Nanobody replacements against a MurR/RpiR family regulator

The starting design was a 121-residue nanobody (VHH), modelled with its three CDR loops against a mostly helical surface of a MurR/RpiR family transcriptional regulator from Hyphomicrobiales. Nothing was assayed: every structure and every effect on binding was a model's prediction.

Starting nanobody, numbered sequentially rather than by an antibody scheme: QVQLVESGGGVVQPGRSLRLSCAASGFTEEINQEGWYRQAPGKQRELVARITTILGMINYADSVKGRFTISRDNSKNTMYLQMNSLKPEDTAVYYCAATESRNSPSSKSHWGQGTQVTVSS

Target, possibly one domain of the full protein: MIASRQLEFPDQLEQVVRCALVTPELIAFGSSNSVALACSVSPTTVVRLAGFLGFENFRDLRTLFREHLRRRAARASASGSATGLAE

Backbone model:
């Protein structure tokens, strides 16, 4: 199942996904060009990632990442101990 | 053949809860997105909640944040929408949808037939 689809999945798409999951701020606060530079892929690859995942454009993908970071920040604030800032 | 079948709709009073289910079968490719959309009479279909599966990230419409939760049970190949604190403006036909990975210019989306949710006193 995955093997035939993986043969058609470009290495650069996987590279930008891995890069973005390590550092989501790159997409949340970047442009297709700045993400491409940071993740060592072409800007076309960053735009194609959005379409591959089912988004109409990079802006919609960026919105997903911004919402993700907001939820993560809200949970860290709610679960903090007396000082609340280790992670 | 790809099939998505919604269930769990009904008529409830404001403030109550419902849980929608979406059973999926027949997919031959990796699913990139799955989620819930709704369409109220006279309005366009709108996103309610969506999982982007490769990223493990979720979008919610602003109108449902904090009240609705999307989840998945992989053992049953079923997606759920838990809808709490329901309001009359949540009244709509709810559709589940899934988008497959494709080596093509656009992803292919599949839709269920819809389940009616009515919130009224």
């Amino acid at each position: 199942m995955i093997a035939s689809r993986q043969l058609e999945f470009p290495d650069q798409l996987e590279q930008v996904v891995r890069c973005a999951l390590v550092t989501p701020e790159l997409i949340a606060f970047g442009s297709s060009n700045s993400v491409a530079l940071a993740c060592s892929v072409s800007p076309t690859t960053v735009v194609r990632l959005a379409g591959f995942l089912g988004f109409e454009n990079f802006r919609d993908l960026r919105t997903l990442f911004r919402e993700h970071l907001r939820r993560r920040a809200a949970r860290a604030s709610a679960s903090g101990s007396a000082t609340g800032l280790a992670e | 053949q790809v099939q998505l079948v919604e269930s769990g709709g009904g008529v409830v009073q404001p403030g109550r809860s419902l849980r929608l289910s979406c059973a999926a079968s027949g997919f031959t490719e990796e699913i990139n997105q799955e989620g819930w959309y709704r369409q109220a009479p006279g309005k366009q279909r709108e996103l309610v909640a969506r999982i982007t599966t490769i990223l493990g990230m979720i979008n919610y419409a602003d109108s449902v944040k904090g009240r609705f939760t999307i989840s998945r049970d992989n053992s049953k190949n079923t997606m759920y929408l838990q809808m709490n604190s329901l309001k009359p403006e949540d009244t709509a036909v709810y559709y589940c949808a899934a988008t497959e990975s494709r080596n093509s210019p656009s992803s292919k989306s599949h839709w269920g037939q819809g389940t009616q949710v009515t919130v009224s006193s």

CDR2 supplied a hydrophobic patch, with T52, I54, L55 and M57 together covering target L21, L53, L64, F65 and H68. Beside it, binder N59 and K65 made polar contacts with target E67, and the backbone of binder I58 hydrogen-bonded to target R71. N32 and Q33 in CDR1 and S107 in CDR3 hydrogen-bonded to the target backbone at a helix end, G51 to L53, while binder S101 rested on target F52. Each mutant was made from the best design so far, the incumbent, and compared with it.

The P105D mutant, in CDR3, was predicted to bind on par with the incumbent. Proline had no steady target contact, whereas aspartate lay against target R48 and formed a salt bridge with it. Binder I54 meanwhile lost touch with target L53. An exposed ion pair may barely repay the cost of shedding its water, and the replacement was not kept.

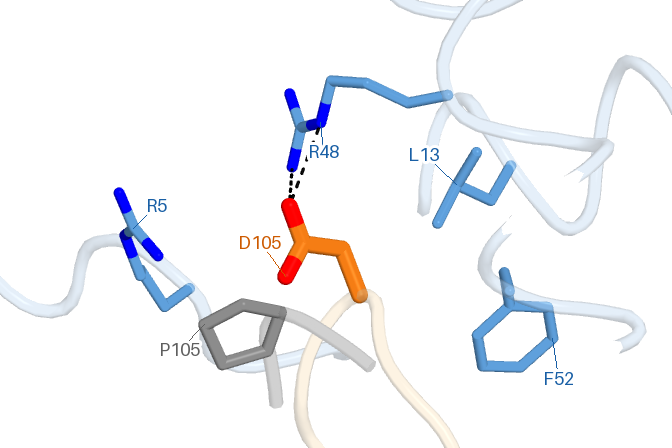
P105D with target R5, L13, R48 and F52; close-ups show the old side chain in gray, the new one in orange and target residues in blue. In every panel, a dashed line is a polar contact in that particular model; the discussion ignores those that don't recur across predictions.

With R50Y in CDR2, the nanobody was expected to bind far less strongly. Arginine had only grazed target F55, and the tyrosine mutant could not be placed reliably on the target. So light a contact did not explain so large a loss.

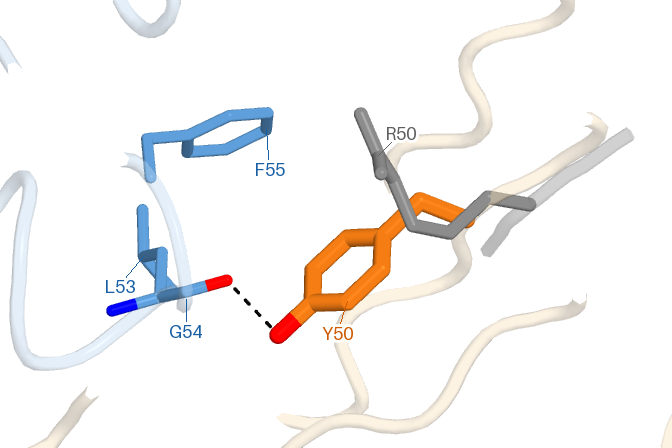
R50Y with target L53, G54 and F55.

Together, N59W in CDR2 and N103K in CDR3 hindered predicted binding. N59 had hydrogen-bonded to target E67, N103 had no stable partner, and the mutant's binding geometry was uncertain. Trading a small polar group for a bulky ring beside glutamate was a plausible cause, but neither replacement was tried alone.

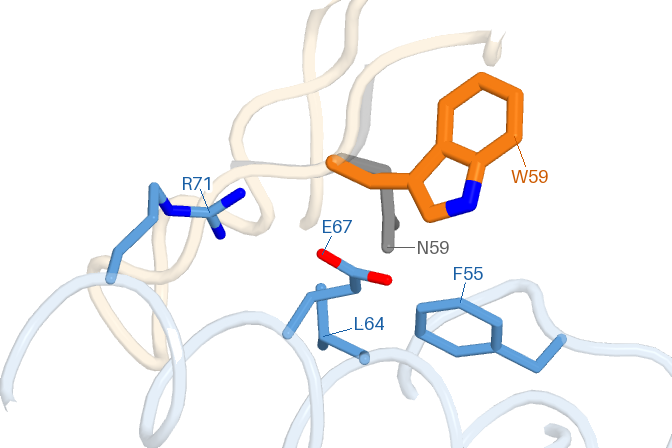
N59W with target F55, L64, E67 and R71.

For the mutant combining L55F in CDR2 with P105D, computed binding was level with the incumbent's. Phenylalanine kept leucine's contacts with target L21, L53 and F65 and extended to V17 and A20. Binder I54 also reached target V17, and D105 again paired with target R48. The broader contact brought no clear benefit, so the starting design stayed.

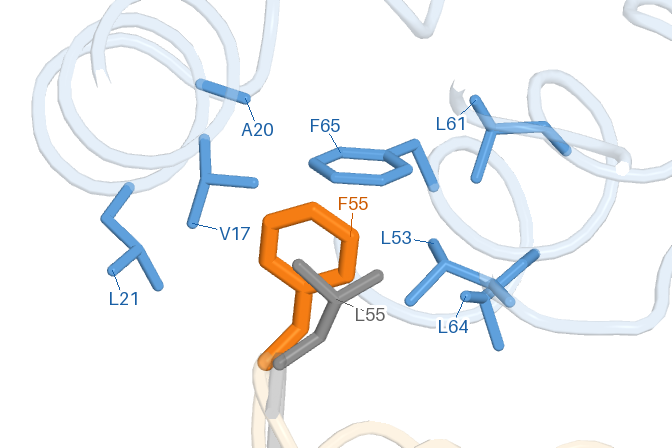
L55F with target V17, A20, L21, L53, L61, L64 and F65.

The T52V mutant, in CDR2, was predicted to match the incumbent. Threonine had touched target L53 and L64, while valine, with a methyl in place of the hydroxyl, touched target F55 and L64. Binder N32 and R50 gained packing and Q33 lost some, so the changes may have cancelled. The mutant was set aside.

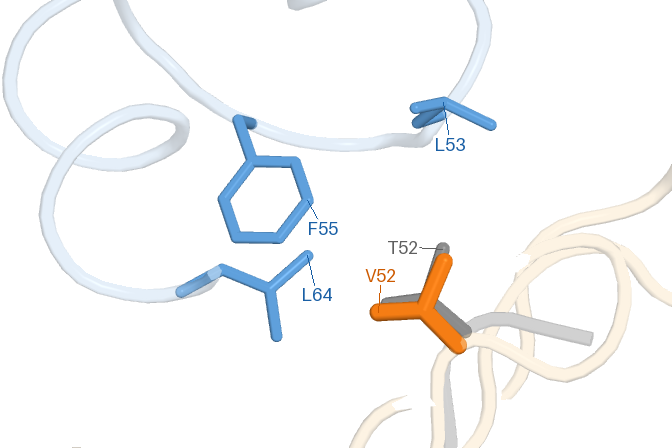
T52V with target L53, F55 and L64.

Given M57V in CDR2, the nanobody was modelled as binding far less strongly. Methionine had stretched across L64, F65 and H68 on a target helix, and with valine no dependable complex emerged. A short, branched side chain probably could not span the same surface.

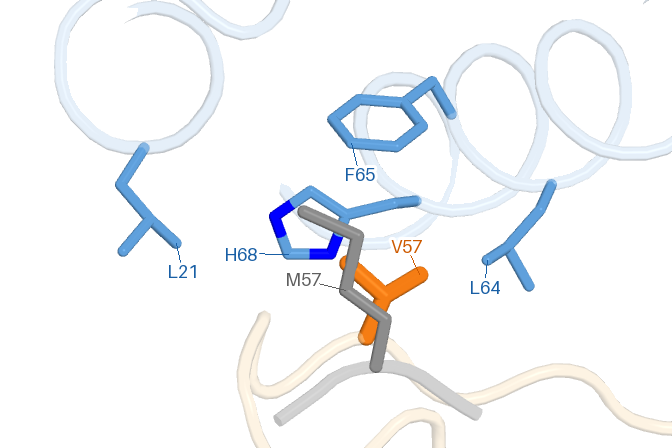
M57V with target L21, L64, F65 and H68.

The CDR3 pair S104Y and S106D helped predicted binding, and this mutant became the incumbent. Neither serine had held a steady contact. Y104 settled against target F9, L13, R48 and F52 and hydrogen-bonded to the backbone of T45 and L49, while D106 only brushed target F52. Tyrosine offers a ring for nonpolar surface and a hydroxyl for backbone groups, which suited this site, although the mutant did not separate the two contributions. Elsewhere, binder N32, R50 and L55 gained packing, while Q33 lost its hydrogen bond to target L53 and T52 its contact with that residue.

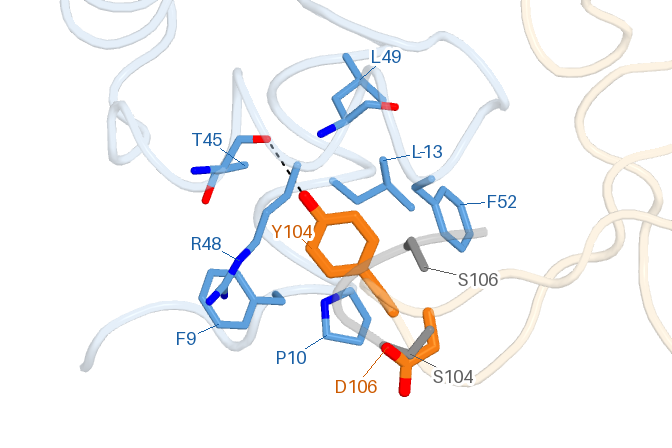
S104Y and S106D with target F9, P10, L13, T45, R48, L49 and F52.

In the case of S101K in CDR3, computed binding was weaker than the incumbent's. Lysine lay on target F52 as serine had, but binder N32 lost contact with target L53, and binder Q33 and T99 with target G54. The longer, charged side chain may have disturbed its neighbours without finding a new partner.

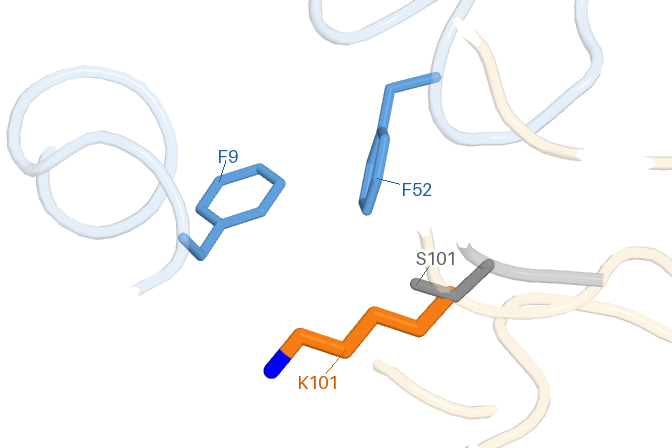
S101K with target F9 and F52.

The mutant carrying N32Y in CDR1 and N59Y in CDR2 was predicted to show far weaker binding. In the incumbent, N32 hydrogen-bonded to the backbone of target F52 and touched F52 and L53, while N59 leaned on target L64. The mutant had no trustworthy placement. As with N59W, a large ring may have been hard to accommodate, but either position could have been responsible.

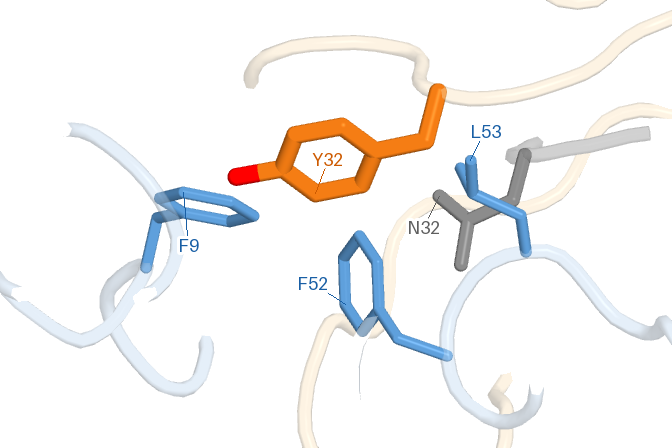
N32Y with target F9, F52 and L53.

With L55F alone, the nanobody was expected to bind more strongly, and the replacement was carried forward. Leucine by now touched target V17, L21, L53 and F65. Phenylalanine kept these and added A20, and binder I54 gained target V17. The ring presumably filled this hydrophobic hollow between helices more fully. Its earlier neutral result had come with P105D and without Y104 and D106, so its value appeared to depend on the rest of the binder.

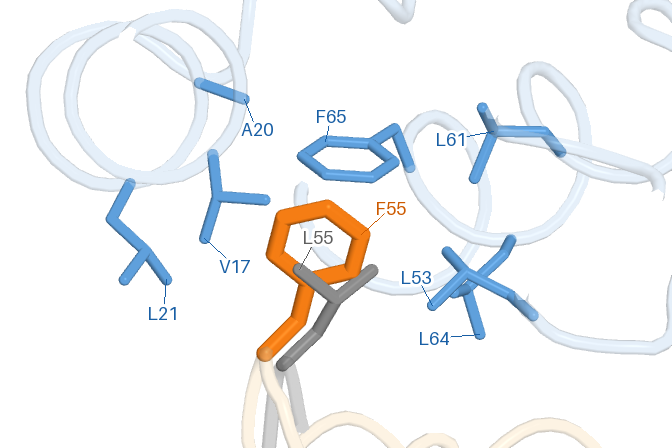
L55F among target V17, A20, L21, L53, L61, L64 and F65.

Combining N32V with Y104P hindered modelled binding. Valine preserved the packing on target F52 and L53 but could not make asparagine's hydrogen bond. Proline gave up tyrosine's contacts with target L13, R48 and F52 and its bonds to the backbone of T45 and L49. The nanobody also shifted on the target, and both losses could have contributed.

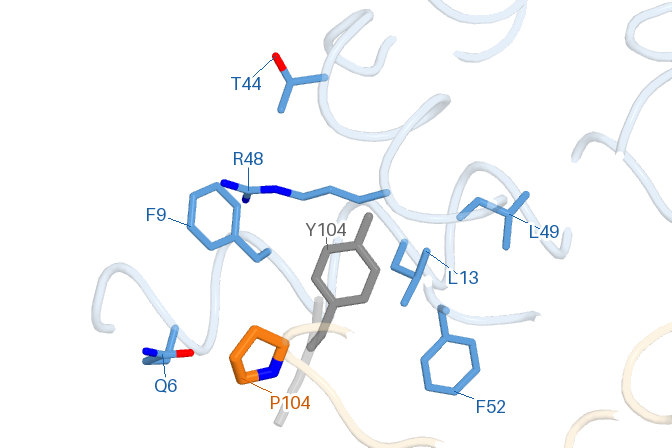
Y104P with target Q6, F9, L13, T44, R48, L49 and F52.

For N32I with I58D in CDR2, predicted binding fell below the incumbent's. D58 kept the backbone hydrogen bond to target R71 and added a salt bridge to it. I32 still touched target F52 and L53 but, like valine, lacked the hydrogen bond. Binder Q33 lost packing, and binder F55 drew away from target A20. The new charge pair was evidently not enough to offset the other changes.

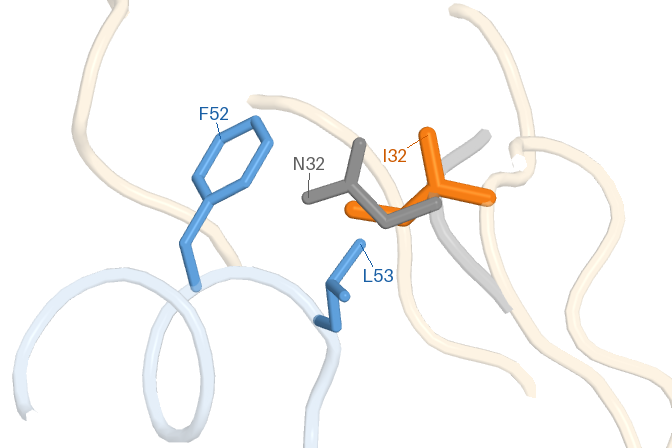
N32I with target F52 and L53.

The mutant with Q33A in CDR1 and P105D was expected to show far weaker binding. Q33 had lain along target L53, G54 and F55, and P105 now rested on target R48. No convincing arrangement was found for the mutant. P105D's earlier neutrality cast suspicion on the loss of glutamine, but aspartate might have behaved differently between Y104 and the like-charged D106.

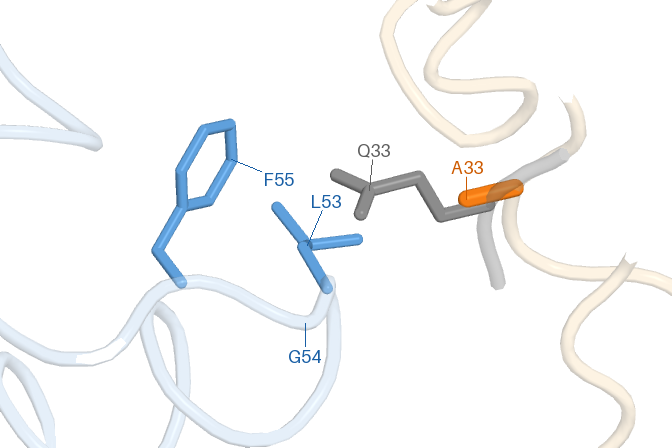
Q33A with target L53, G54 and F55.

After I58T, the nanobody was predicted to bind less strongly. The hydrogen bond to target R71 survived, as it used the binder's backbone. Farther off, binder Q33 gained bonds to the backbone of target L53 and G54, and Y104 lost its bond to target L49. The local contacts did not explain the decline, though both mutants that put a polar residue at position 58 fared worse.

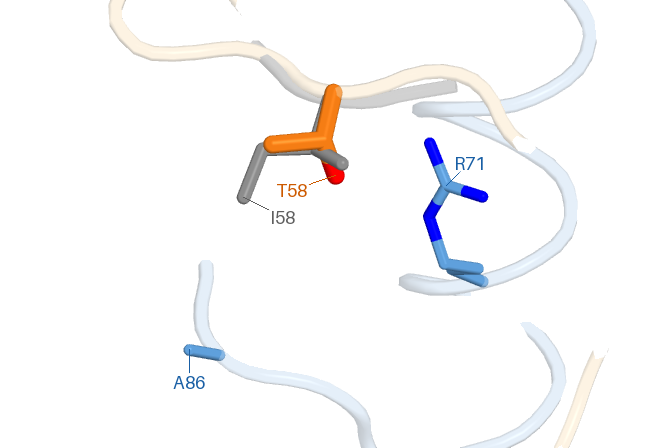
I58T with target R71 and A86.

Reverting the binder by F55L while adding Y104P greatly hindered computed binding. Leucine held target L21, L53 and F65 but missed V17 and A20, and proline again made no lasting contact. Binder I54 also lost target V17. Removing both aromatic side chains probably loosened two separate patches at once.

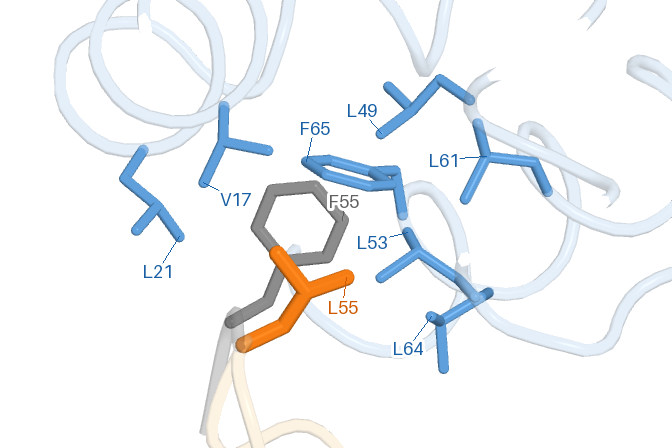
Binder F55L with target V17, L21, L49, L53, L61, L64 and F65.

For I54L in CDR2 with S101M, modelled binding was far weaker than the incumbent's. I54 had touched target V17 and L53, and S101 target F52, but the mutant's position was too uncertain for its contacts to be read. Together with S101K, this suggested limited room at position 101, although the altered branching at 54 could also have mattered.

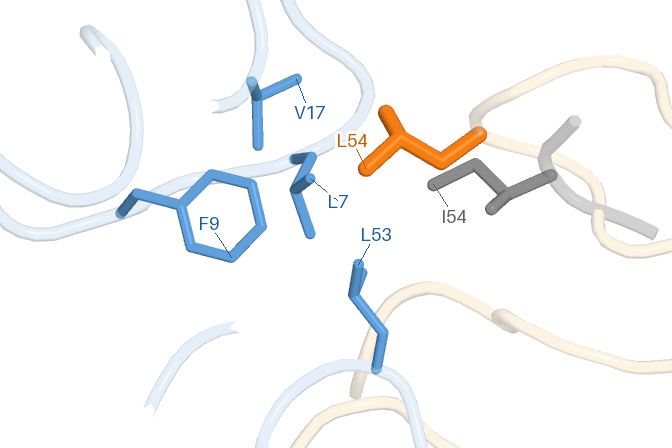
I54L with target L7, F9, V17 and L53.

The CDR3 mutant with P105L and S107V was predicted to bind far more weakly. Leucine lost proline's contact with target R48. Valine stayed against target F52 but lacked serine's hydrogen bonds to the backbone of G51 and F52, and binder Q33 and T99 lost packing nearby. The missing hydroxyl, a loop no longer stiffened by proline, or both may have been responsible.

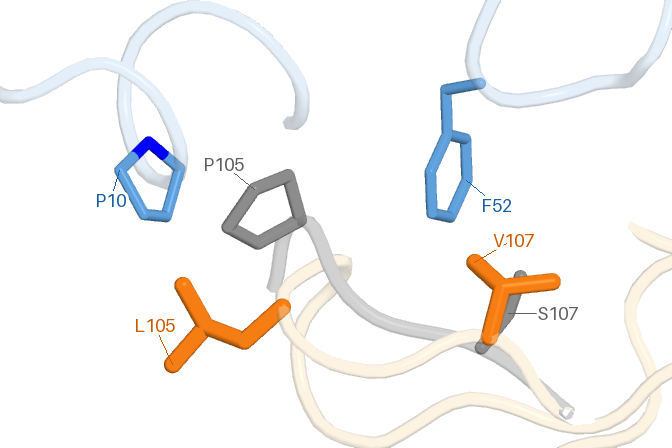
S107V and P105L with target P10 and F52.

With T52V in CDR2 and T99I in CDR3, the nanobody was expected to bind more strongly, and both replacements were kept. V52 touched target F55 and L64, as threonine did in the incumbent. I99 touched target G54, where threonine had also reached L53. Binder Q33 traded packing for its hydrogen bond to target L53, and S107 lost its bond to target G51. These contacts did not explain the gain. Removing hydroxyls near nonpolar surface may have made burial easier, but T52V alone had been neutral in the starting design and T99I was never isolated.

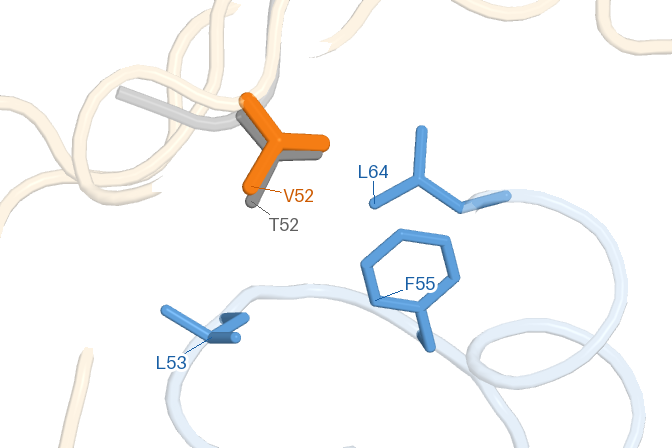
T52V with target L53, F55 and L64.

V52L together with Y104L severely hindered predicted binding. L52 kept valine's contacts with target F55 and L64, but L104 retained none of tyrosine's packing or hydrogen bonds, and binder N32, I54 and I99 lost contacts too. Hydrophobicity alone seemed insufficient at 104, though the extra bulk at 52 may have shared the blame.

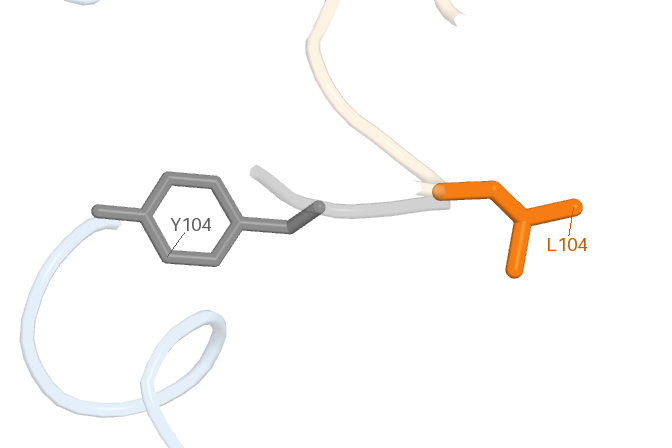
Y104L, with no target residue near enough to be drawn.

The best design overall carried T52V, L55F, T99I, S104Y and S106D. It was predicted to bind far better than the starting design, with moderate confidence in the modelled interface.

Final nanobody: QVQLVESGGGVVQPGRSLRLSCAASGFTEEINQEGWYRQAPGKQRELVARIVTIFGMINYADSVKGRFTISRDNSKNTMYLQMNSLKPEDTAVYYCAAIESRNYPDSKSHWGQGTQVTVSS

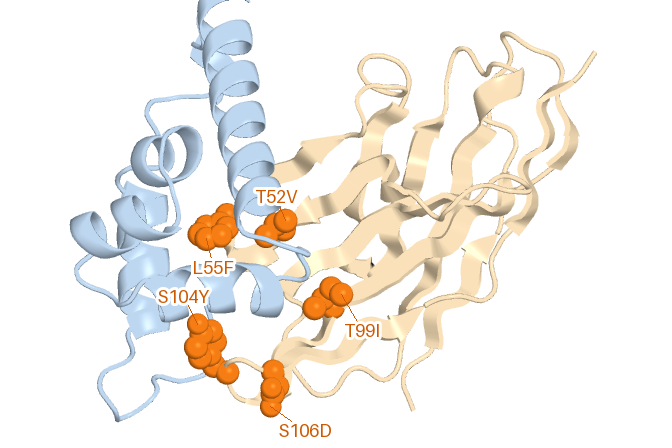
The final complex, with the target in pale blue, the binder in pale orange and side chains that differ from the start as orange spheres.

The predictions favored a binder with two aromatic anchors. One was phenylalanine at 55, in the hollow formed by target V17, A20, L21, L53 and F65. The other was tyrosine at 104, introduced alongside D106, lying against target L13, R48 and F52 and bonding to the backbone of T45 and L49. They also favored the long methionine at 57 across target L64, F65 and H68, isoleucine retained at 54 and 58, and V52 and I99 as a pair.

Around the target's helix end at G51 to L53, the preferred binder kept N32, Q33 and S107 as polar partners for the backbone, with small S101 and rigid P105 nearby. The predictions argued against shortening M57, or putting tyrosine at 50, threonine at 58 or lysine at 101. On the less direct evidence of paired replacements, they also disfavored large rings at 32 and 59, proline or leucine at 104, and nonpolar substitutes for the backbone-binding residues. Added salt bridges to target R48 or R71 never accompanied a predicted improvement.